User: I have a nanobody designed against Immunity protein 26 from Pseudomonadota, possibly just one domain of it.

The target sequence is: MKVKYTEGDVFIIPLEKKFAICQILFSPKGKFKKVIGFCVLFIQSDKLFRNDGVLEPINIIDMGKETKVVFTGNQNIKNGSWEIVDHVDLNEDKKKLKIFNYAGGLYDGEDEIRRIPVSEYSHYTSMEVCGFELVKNILMSI

The starting design is: QVQLQESGGGLVQAGGSLRLSCAASGNIFFLSTMGWYRQAPGKEREFVAAIFFDGGTNYADSVKGRFTISRDNAKNTVYLQMNSLKPEDTAVYYCASNGGYYWGQGTQVTVSS

The predicted pose of the binder on its target:
Amino acid sequence: MKVKYTEGDVFIIPLEKKFAICQILFSPKGKFKKVIGFCVLFIQSDKLFRNDGVLEPINIIDMGKETKVVFTGNQNIKNGSWEIVDHVDLNEDKKKLKIFNYAGGLYDGEDEIRRIPVSEYSHYTSMEVCGFELVKNILMSI
Amino acid sequence: QVQLQESGGGLVQAGGSLRLSCAASGNIFFLSTMGWYRQAPGKEREFVAAIFFDGGTNYADSVKGRFTISRDNAKNTVYLQMNSLKPEDTAVYYCASNGGYYWGQGTQVTVSS
Repeated sequence: MKVKYTEGDVFIIPLEKKFAICQILFSPKGKFKKVIGFCVLFIQSDKLFRNDGVLEPINIIDMGKETKVVFTGNQNIKNGSWEIVDHVDLNEDKKKLKIFNYAGGLYDGEDEIRRIPVSEYSHYTSMEVCGFELVKNILMSI
Repeated sequence: QVQLQESGGGLVQAGGSLRLSCAASGNIFFLSTMGWYRQAPGKEREFVAAIFFDGGTNYADSVKGRFTISRDNAKNTVYLQMNSLKPEDTAVYYCASNGGYYWGQGTQVTVSS
């Protein structure tokens, strides 16, 4: 049975001696349907989500650049390995994290806004779909 | 780190075909979107085609219907089939990954009239 999920869902990525408490920012249904975008809210020793009213994404280093969003495959959400534990509606700042460059198309979520030249690629977050090993390596380095 | 190696370029007459290959090696778990770009003398490098990890594709308007990108995940190789080539397709073609974070060295394609 495949787990259902949506934007705003809070889920857990187990790391060796700790847990990443994460939130889904991007759960598309169209051409990107096998991808999720997520942010990290906390890295902690237990997996209890404590909704204390301040849920700011942690800055992370991906490919040598700071970002607040990681794109990866949806498989560990769907099979339950990354357990969904709660839901908090996304605020406006988090909704802006769905703006990205995909192969020269500038997207807002699933909607392509315009084509951009290669010289502008560095101006935007790039949608680079990380394999699960890379995800763990990124999160372990926080 | 990832190394990208292009092959398959050369000289071809207008209307002809070529197939480019890009083999990836090294830390392949860094691989994500793979794509082809090209640069003609005196011009900016431009997007040609990209393939998403689940097989979805995107093409520049100038090559739609003539070029086809594909990938063989077992070989970590991406291909660009170029049909109905025109002199304006003449360029150095670059394989790139992760939105241009990794680049190959390029392969020359020359289309004669």

How does it sit?

Reply: All the structures and outcomes here are model predictions, not experimental findings. Numbering is sequential along each chain, with no antibody scheme.

In the binder's CDR1, Phe30 rests on target Met63 and Leu134, and Ser32 hydrogen-bonds to the backbone of target Val129. In CDR2, Phe52 and Phe53 cover a largely hydrophobic patch including target Val35 and Val129. CDR3 meets target Glu128 and Met63. From the framework, Tyr37 lies against target Val118 and Tyr121, and Phe47 against target Ala103 and Arg115.

User: The first round combines T33V, Y101F and Y102Q. Binder Thr33 grazes target Tyr102, Met127 and Glu128; binder Tyr101 rests on target Met63, which binder Tyr102 only brushes. I need something at least as good as the start. Is this predicted to qualify?

Reply: No, it falls far short in the prediction, with no reliable placement on the target. Each edit removes a hydroxyl, but none can be blamed individually. The start remains the working design.

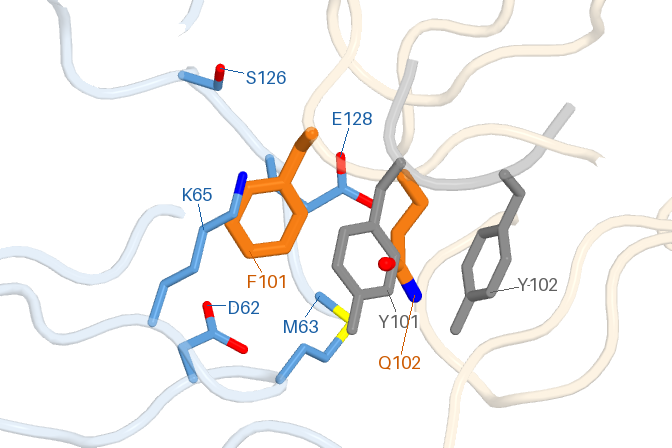
Y101F and Y102Q near target Asp62, Met63 and Glu128, with old side chains gray, new ones orange and target residues blue. Here and below, any dashes link polar atoms that lie close in one sampled model; the text counts only contacts that most of the models share.

User: Binder Asn98 lies against target Glu128. Is predicted binding preserved with N98E?

Reply: No, it's reduced, and the model cannot settle on a pose. A new negative charge beside the target's glutamate is a plausible cause.

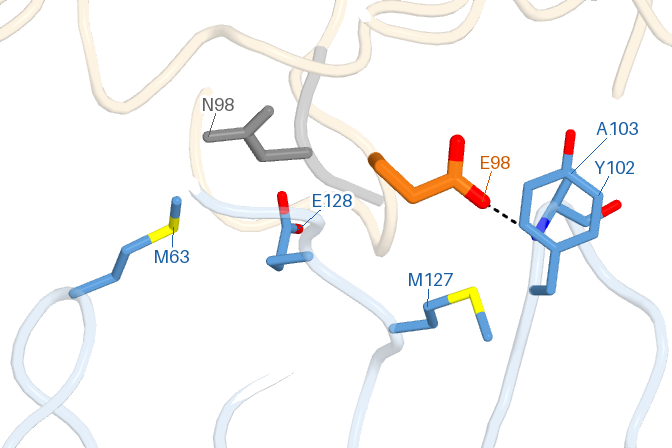
N98E with target Met127 and Glu128.

User: Binder Gly99 hydrogen-bonds through its backbone to target Glu128. Characterise the expected effect of G99I.

Reply: Very unfavourable: predicted binding suffers badly, and no convincing complex emerges. Glycine allows close approach and unusual backbone angles, both of which a branched side chain probably obstructs.

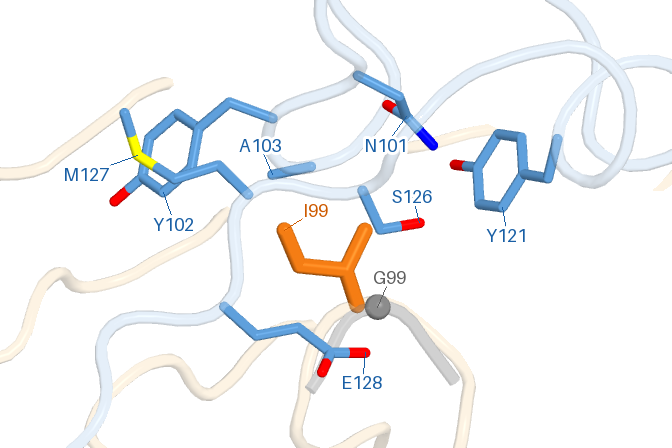
G99I with target Ser126, Met127 and Glu128.

User: What does Y102E do to the modelled strength of the complex? Binder Tyr102 just skims target Met63.

Reply: Nothing notable. The glutamate finds no consistent partner, and the ring apparently contributes little in this pose. The working design stays.

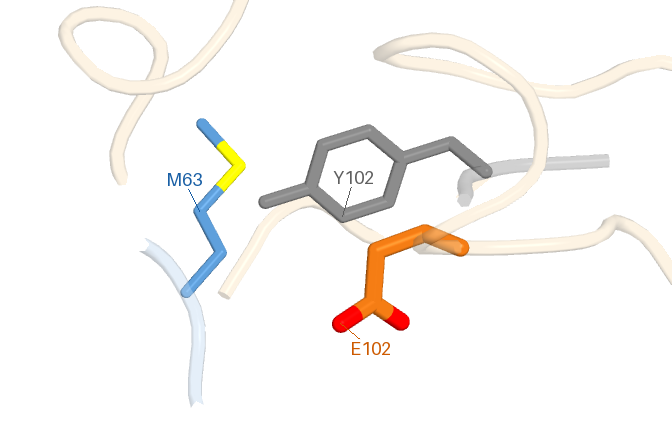
Y102E beside target Met63.

User: Now S32N, G99D and Y102D together. Binder Ser32 bonds to target Val129, Gly99 bonds to target Glu128, and binder Tyr102 brushes target Met63. Is this predicted to be a weaker binder?

Reply: Yes, much weaker, with no dependable pose. Since binder position 102 tolerates glutamate, suspicion falls on the other edits, especially an aspartate replacing the glycine beside target Glu128. This round cannot separate them, though.

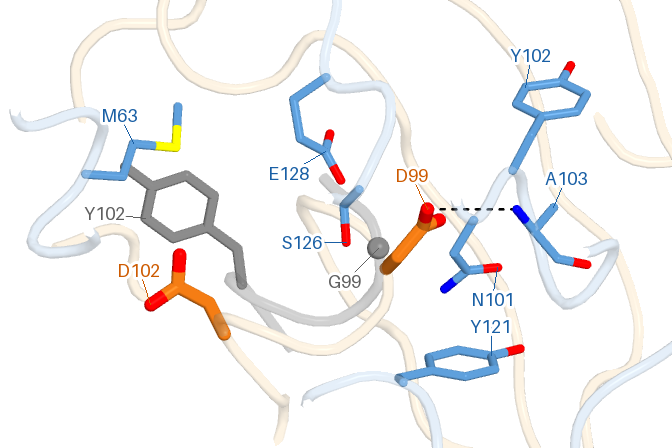
G99D and Y102D with target Met63, Ser126 and Glu128.

User: N98Y replaces the binder asparagine lying against target Glu128. True or false: it is predicted to outperform the working design.

Reply: False, it would underperform by a wide margin, and its placement is uncertain. Tyrosine is uncharged, so repulsion cannot be the whole story here. Both it and glutamate are longer than asparagine, suggesting limited room.

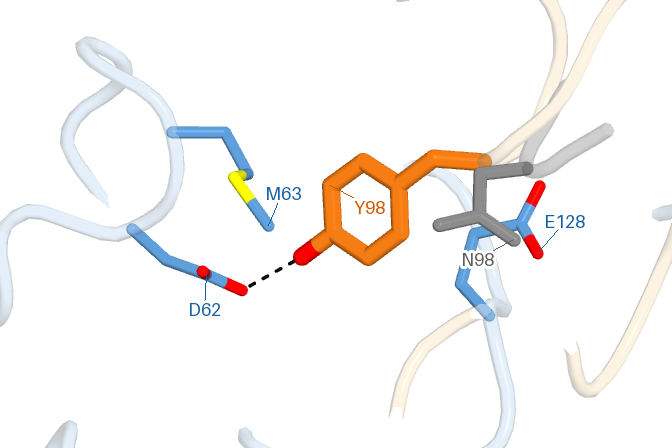
N98Y with target Asp62, Met63 and Glu128.

User: Binder Asp54 sits against target Lys34. Is D54Q expected to at least equal the working design?

Reply: No, it is predicted to fall well below it, with no trustworthy pose. Glutamine is longer and neutral, and a short acid may suit the neighbouring lysine better.

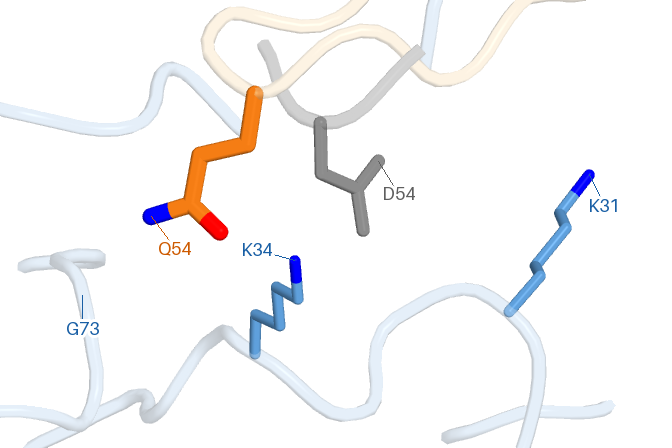
D54Q near target Lys31 and Lys34.

User: Next come F30V, S32N and A50E. Binder Phe30 covers target Met63 and Leu134, Ser32 bonds to target Val129, and Ala50 grazes target Ala103. Does predicted binding survive?

Reply: No, it's greatly reduced, and the binder has no clear placement. Lost hydrophobic cover, crowding at binder position 32 or a poorly accommodated charge could each contribute.

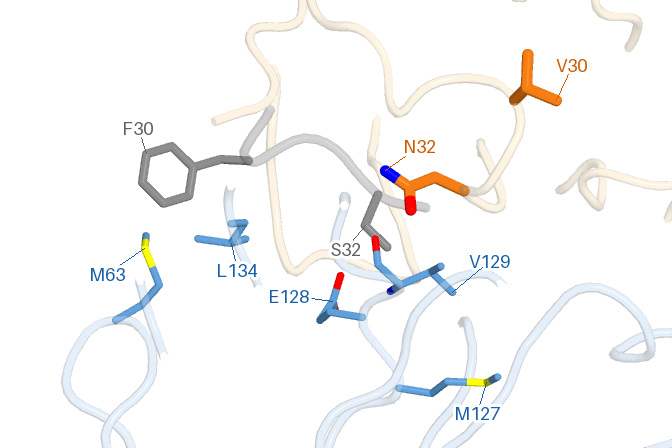
S32N and F30V with target Met63, Val129 and Leu134.

User: Binder Phe52 nestles among target Phe32, Val35, Tyr102, Met127 and Val129. How would you characterise the predicted effect of F52K?

Reply: Strongly unfavourable, and no credible pose remains. Lysine probably fails to replace the ring's broad packing while bringing a charge into greasy surroundings.

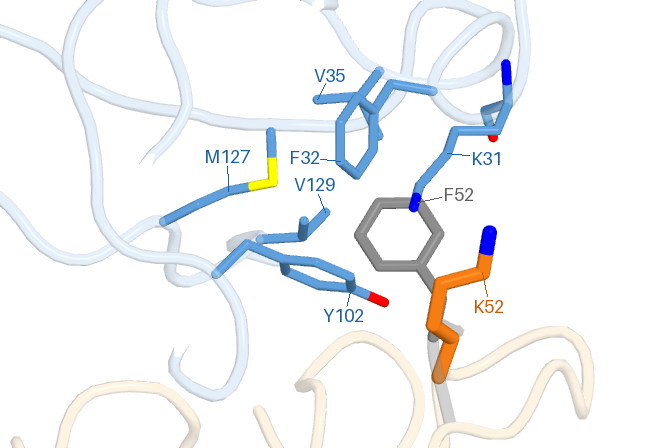
F52K with target Phe32, Val35, Tyr102, Met127 and Val129.

User: This round joins F29W, F53M and Y102R. Binder Phe29 skims target Gly131, Phe53 contacts target Lys34, Val35 and Val129, and binder Tyr102 brushes target Met63. What happens to the modelled strength of the complex?

Reply: It weakens, and the pose becomes uncertain. Phe53 has the most packing to lose, but nothing isolates its edit. The start is still the working design.

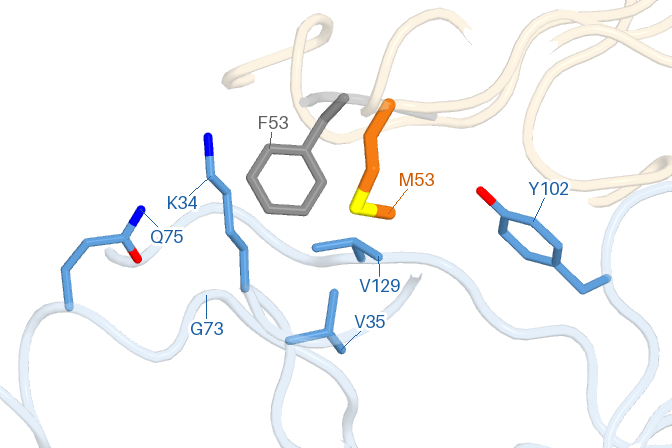
F53M with target Lys34, Val35 and Val129.

User: Binder Asn58 lightly touches target Tyr102, Ala103 and Arg115. Does N58T weaken predicted binding?

Reply: No, it strengthens it, and N58T enters the working design. Thr58 only grazes target Ala103, so its contacts don't explain the gain. Threonine favours strand conformations and might steady the binder itself.

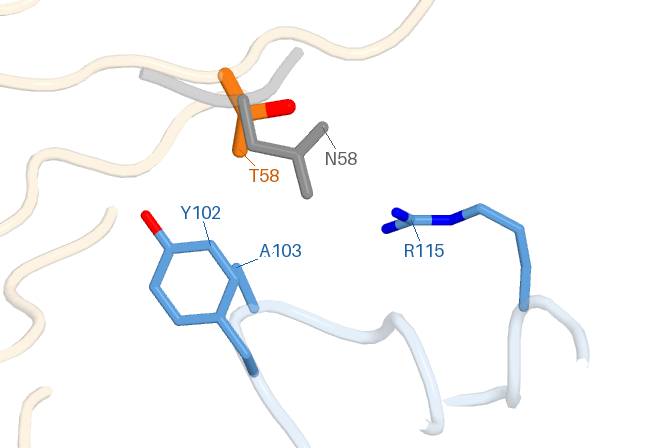
N58T near target Tyr102, Ala103 and Arg115.

User: Binder Asp54 still lies against target Lys34. True or false: adding D54E is expected to beat the working design.

Reply: False, it would do worse. Glu54 still reaches target Lys34, but binder Phe53 loses target Val35, and binder Ser32 loses the hydrogen bond it makes to target Glu128 in the working design. With glutamine also unfavourable, length seems to matter as well as charge.

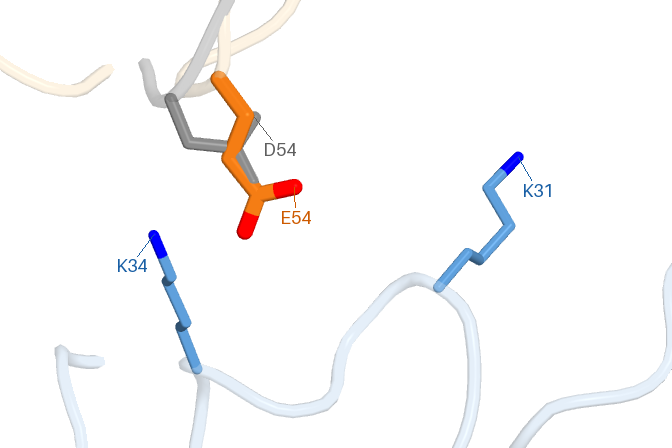
D54E beside target Lys31 and Lys34.

User: Binder Tyr101 now contacts target Met63 and Lys65, and hydrogen-bonds to the Met63 backbone. Does Y101L meet the working design's standard in the prediction?

Reply: Yes, it roughly matches it, though it isn't carried forward. Leucine keeps only the packing on target Met63, so the ring and its hydrogen bond appear dispensable.

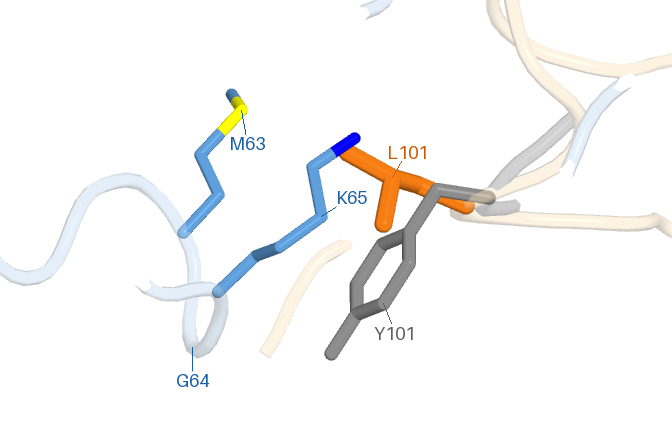
Y101L with target Met63, Gly64 and Lys65.

User: Binder Ser32 hydrogen-bonds to target Glu128. Is modelled binding retained with S32K?

Reply: No, it drops sharply, and the model finds no secure pose. Lysine might seem a natural partner for glutamate, but it is probably too long for this spot.

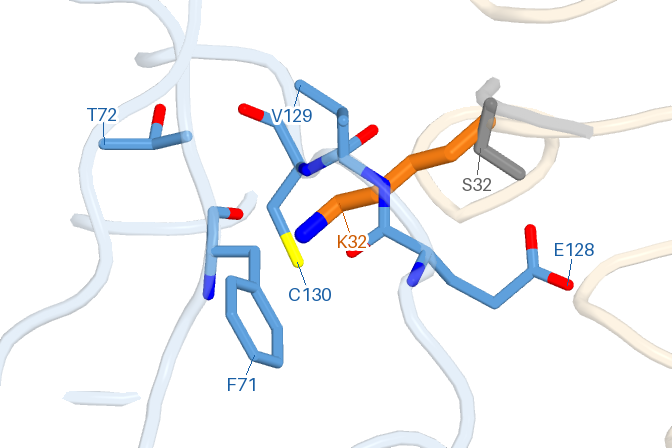
S32K, laid onto the earlier design's pose, with target Glu128, Val129 and Cys130.

User: And S32T, replacing that same serine bonded to target Glu128? Characterise its predicted effect.

Reply: Neutral: expected binding is essentially unaltered. Thr32 bonds to the backbone of target Val129, while binder Ser97 picks up target Glu128. A small hydroxyl side chain seems to fit either way. The working design keeps serine.

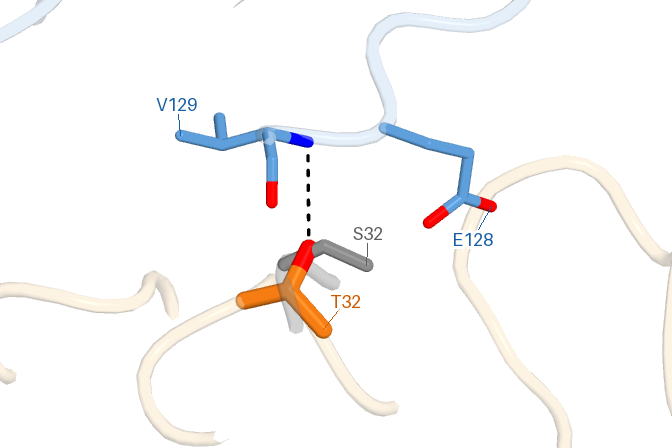
S32T with target Glu128 and Val129.

User: Binder Asn98 lies against target Glu128 and bonds to it through the backbone. What does N98T do to the complex's predicted strength?

Reply: It strengthens it, so N98T joins N58T in the working design. Thr98 settles against target Tyr102 and Ala103, forming a backbone-to-backbone hydrogen bond with Ala103, and binder Ser97 bonds to target Glu128. Compact threonine probably permits a fit that glutamate and tyrosine cannot adopt.

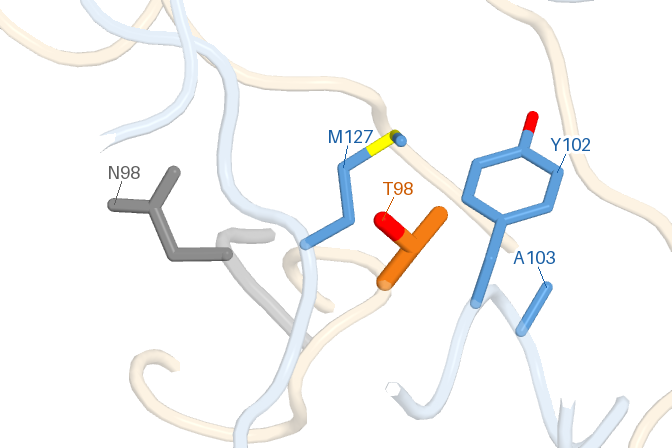
N98T with target Tyr102, Ala103 and Met127, the old binder laid onto the new pose.

User: Binder Gly100 makes only glancing contact with target Tyr121 and Glu128. Does G100F make a weaker binder in the prediction?

Reply: Yes, weaker, so glycine stays. The ring gains packing on target Val118 and Tyr121, but binder Thr98 loses its backbone bond to target Ala103, and binder Tyr101 loses contact with target Ser126. The added bulk likely displaces the loop, costing more than it gains.

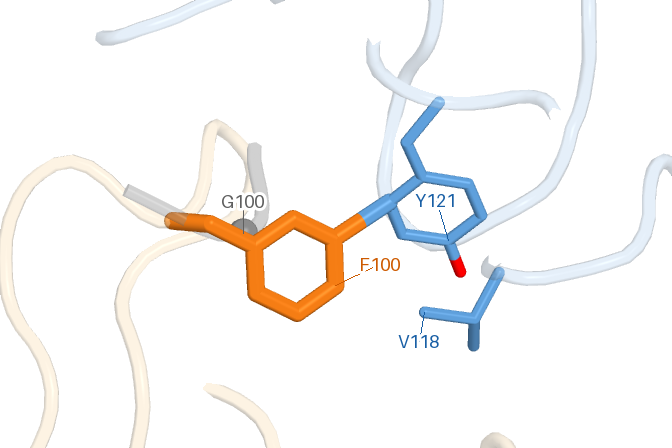
G100F with target Val118 and Tyr121.

User: Consider L31Y, F53I and Y101R together. Binder Leu31 touches target Cys130 and Gly131; Phe53 touches target Lys34, Val35 and Val129; and Tyr101 touches target Met63, Lys65, Ser126 and Glu128. True or false: this variant is predicted to outperform the working design.

Reply: True, and all three edits are carried forward. Tyr31 lies against target Lys34, and Ile53 against target Phe32 and Val35. Arg101 keeps contact with target Met63, forms a salt bridge with target Asp62 and bonds through its backbone to target Glu128. A positive charge plausibly suits these acidic neighbours, but no single edit can take the credit.

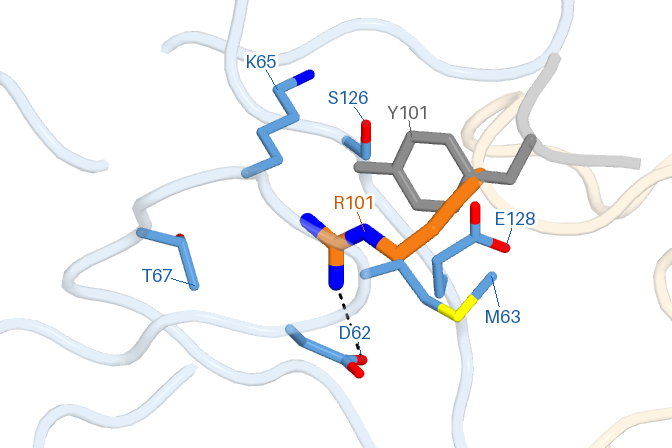
Y101R with target Asp62, Met63 and Glu128.

User: Which design is best overall?

Reply: That one, carrying L31Y, F53I, N58T, N98T and Y101R. It is predicted to bind far better than the start, although confidence in its interface is only moderate.

Its sequence is: QVQLQESGGGLVQAGGSLRLSCAASGNIFFYSTMGWYRQAPGKEREFVAAIFIDGGTTYADSVKGRFTISRDNAKNTVYLQMNSLKPEDTAVYYCASTGGRYWGQGTQVTVSS

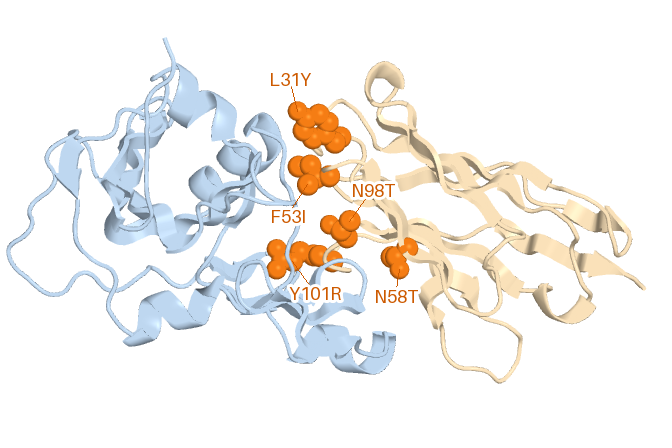
The whole final complex, with the target pale blue, the binder pale orange and side chains that differ from the start as orange spheres.

User: So what does this target want from a binder?

Reply: The predictions favour a compact CDR3 pressed against target Ser126, Met127 and Glu128, largely through backbone hydrogen bonds. Binder Ser97 bonds to target Glu128, Thr98 pairs with target Ala103, and glycines at 99 and 100 appear to allow the close fit. Binder Arg101 complements target Asp62, though its separate benefit is unproven.

Around that, they favour hydrophobic packing. In the final model, binder Phe30 spreads over target Cys130 to Phe132 and bonds to the Val129 backbone. Binder Phe52 meets target Lys31 and Tyr102, Ile53 covers target Phe32 and Val35, and framework Tyr37 holds target Val118 and Tyr121. Binder position 32 suits serine or threonine, 54 prefers aspartate near the target's lysines, and 58 does better with threonine than asparagine.

The predictions disfavour bulk at binder positions 98 to 100, glutamate at 98, lysine at 32 or 52, and longer side chains at 54. An extra contact or an attractive charge seems to help only if the loops can keep their close fit.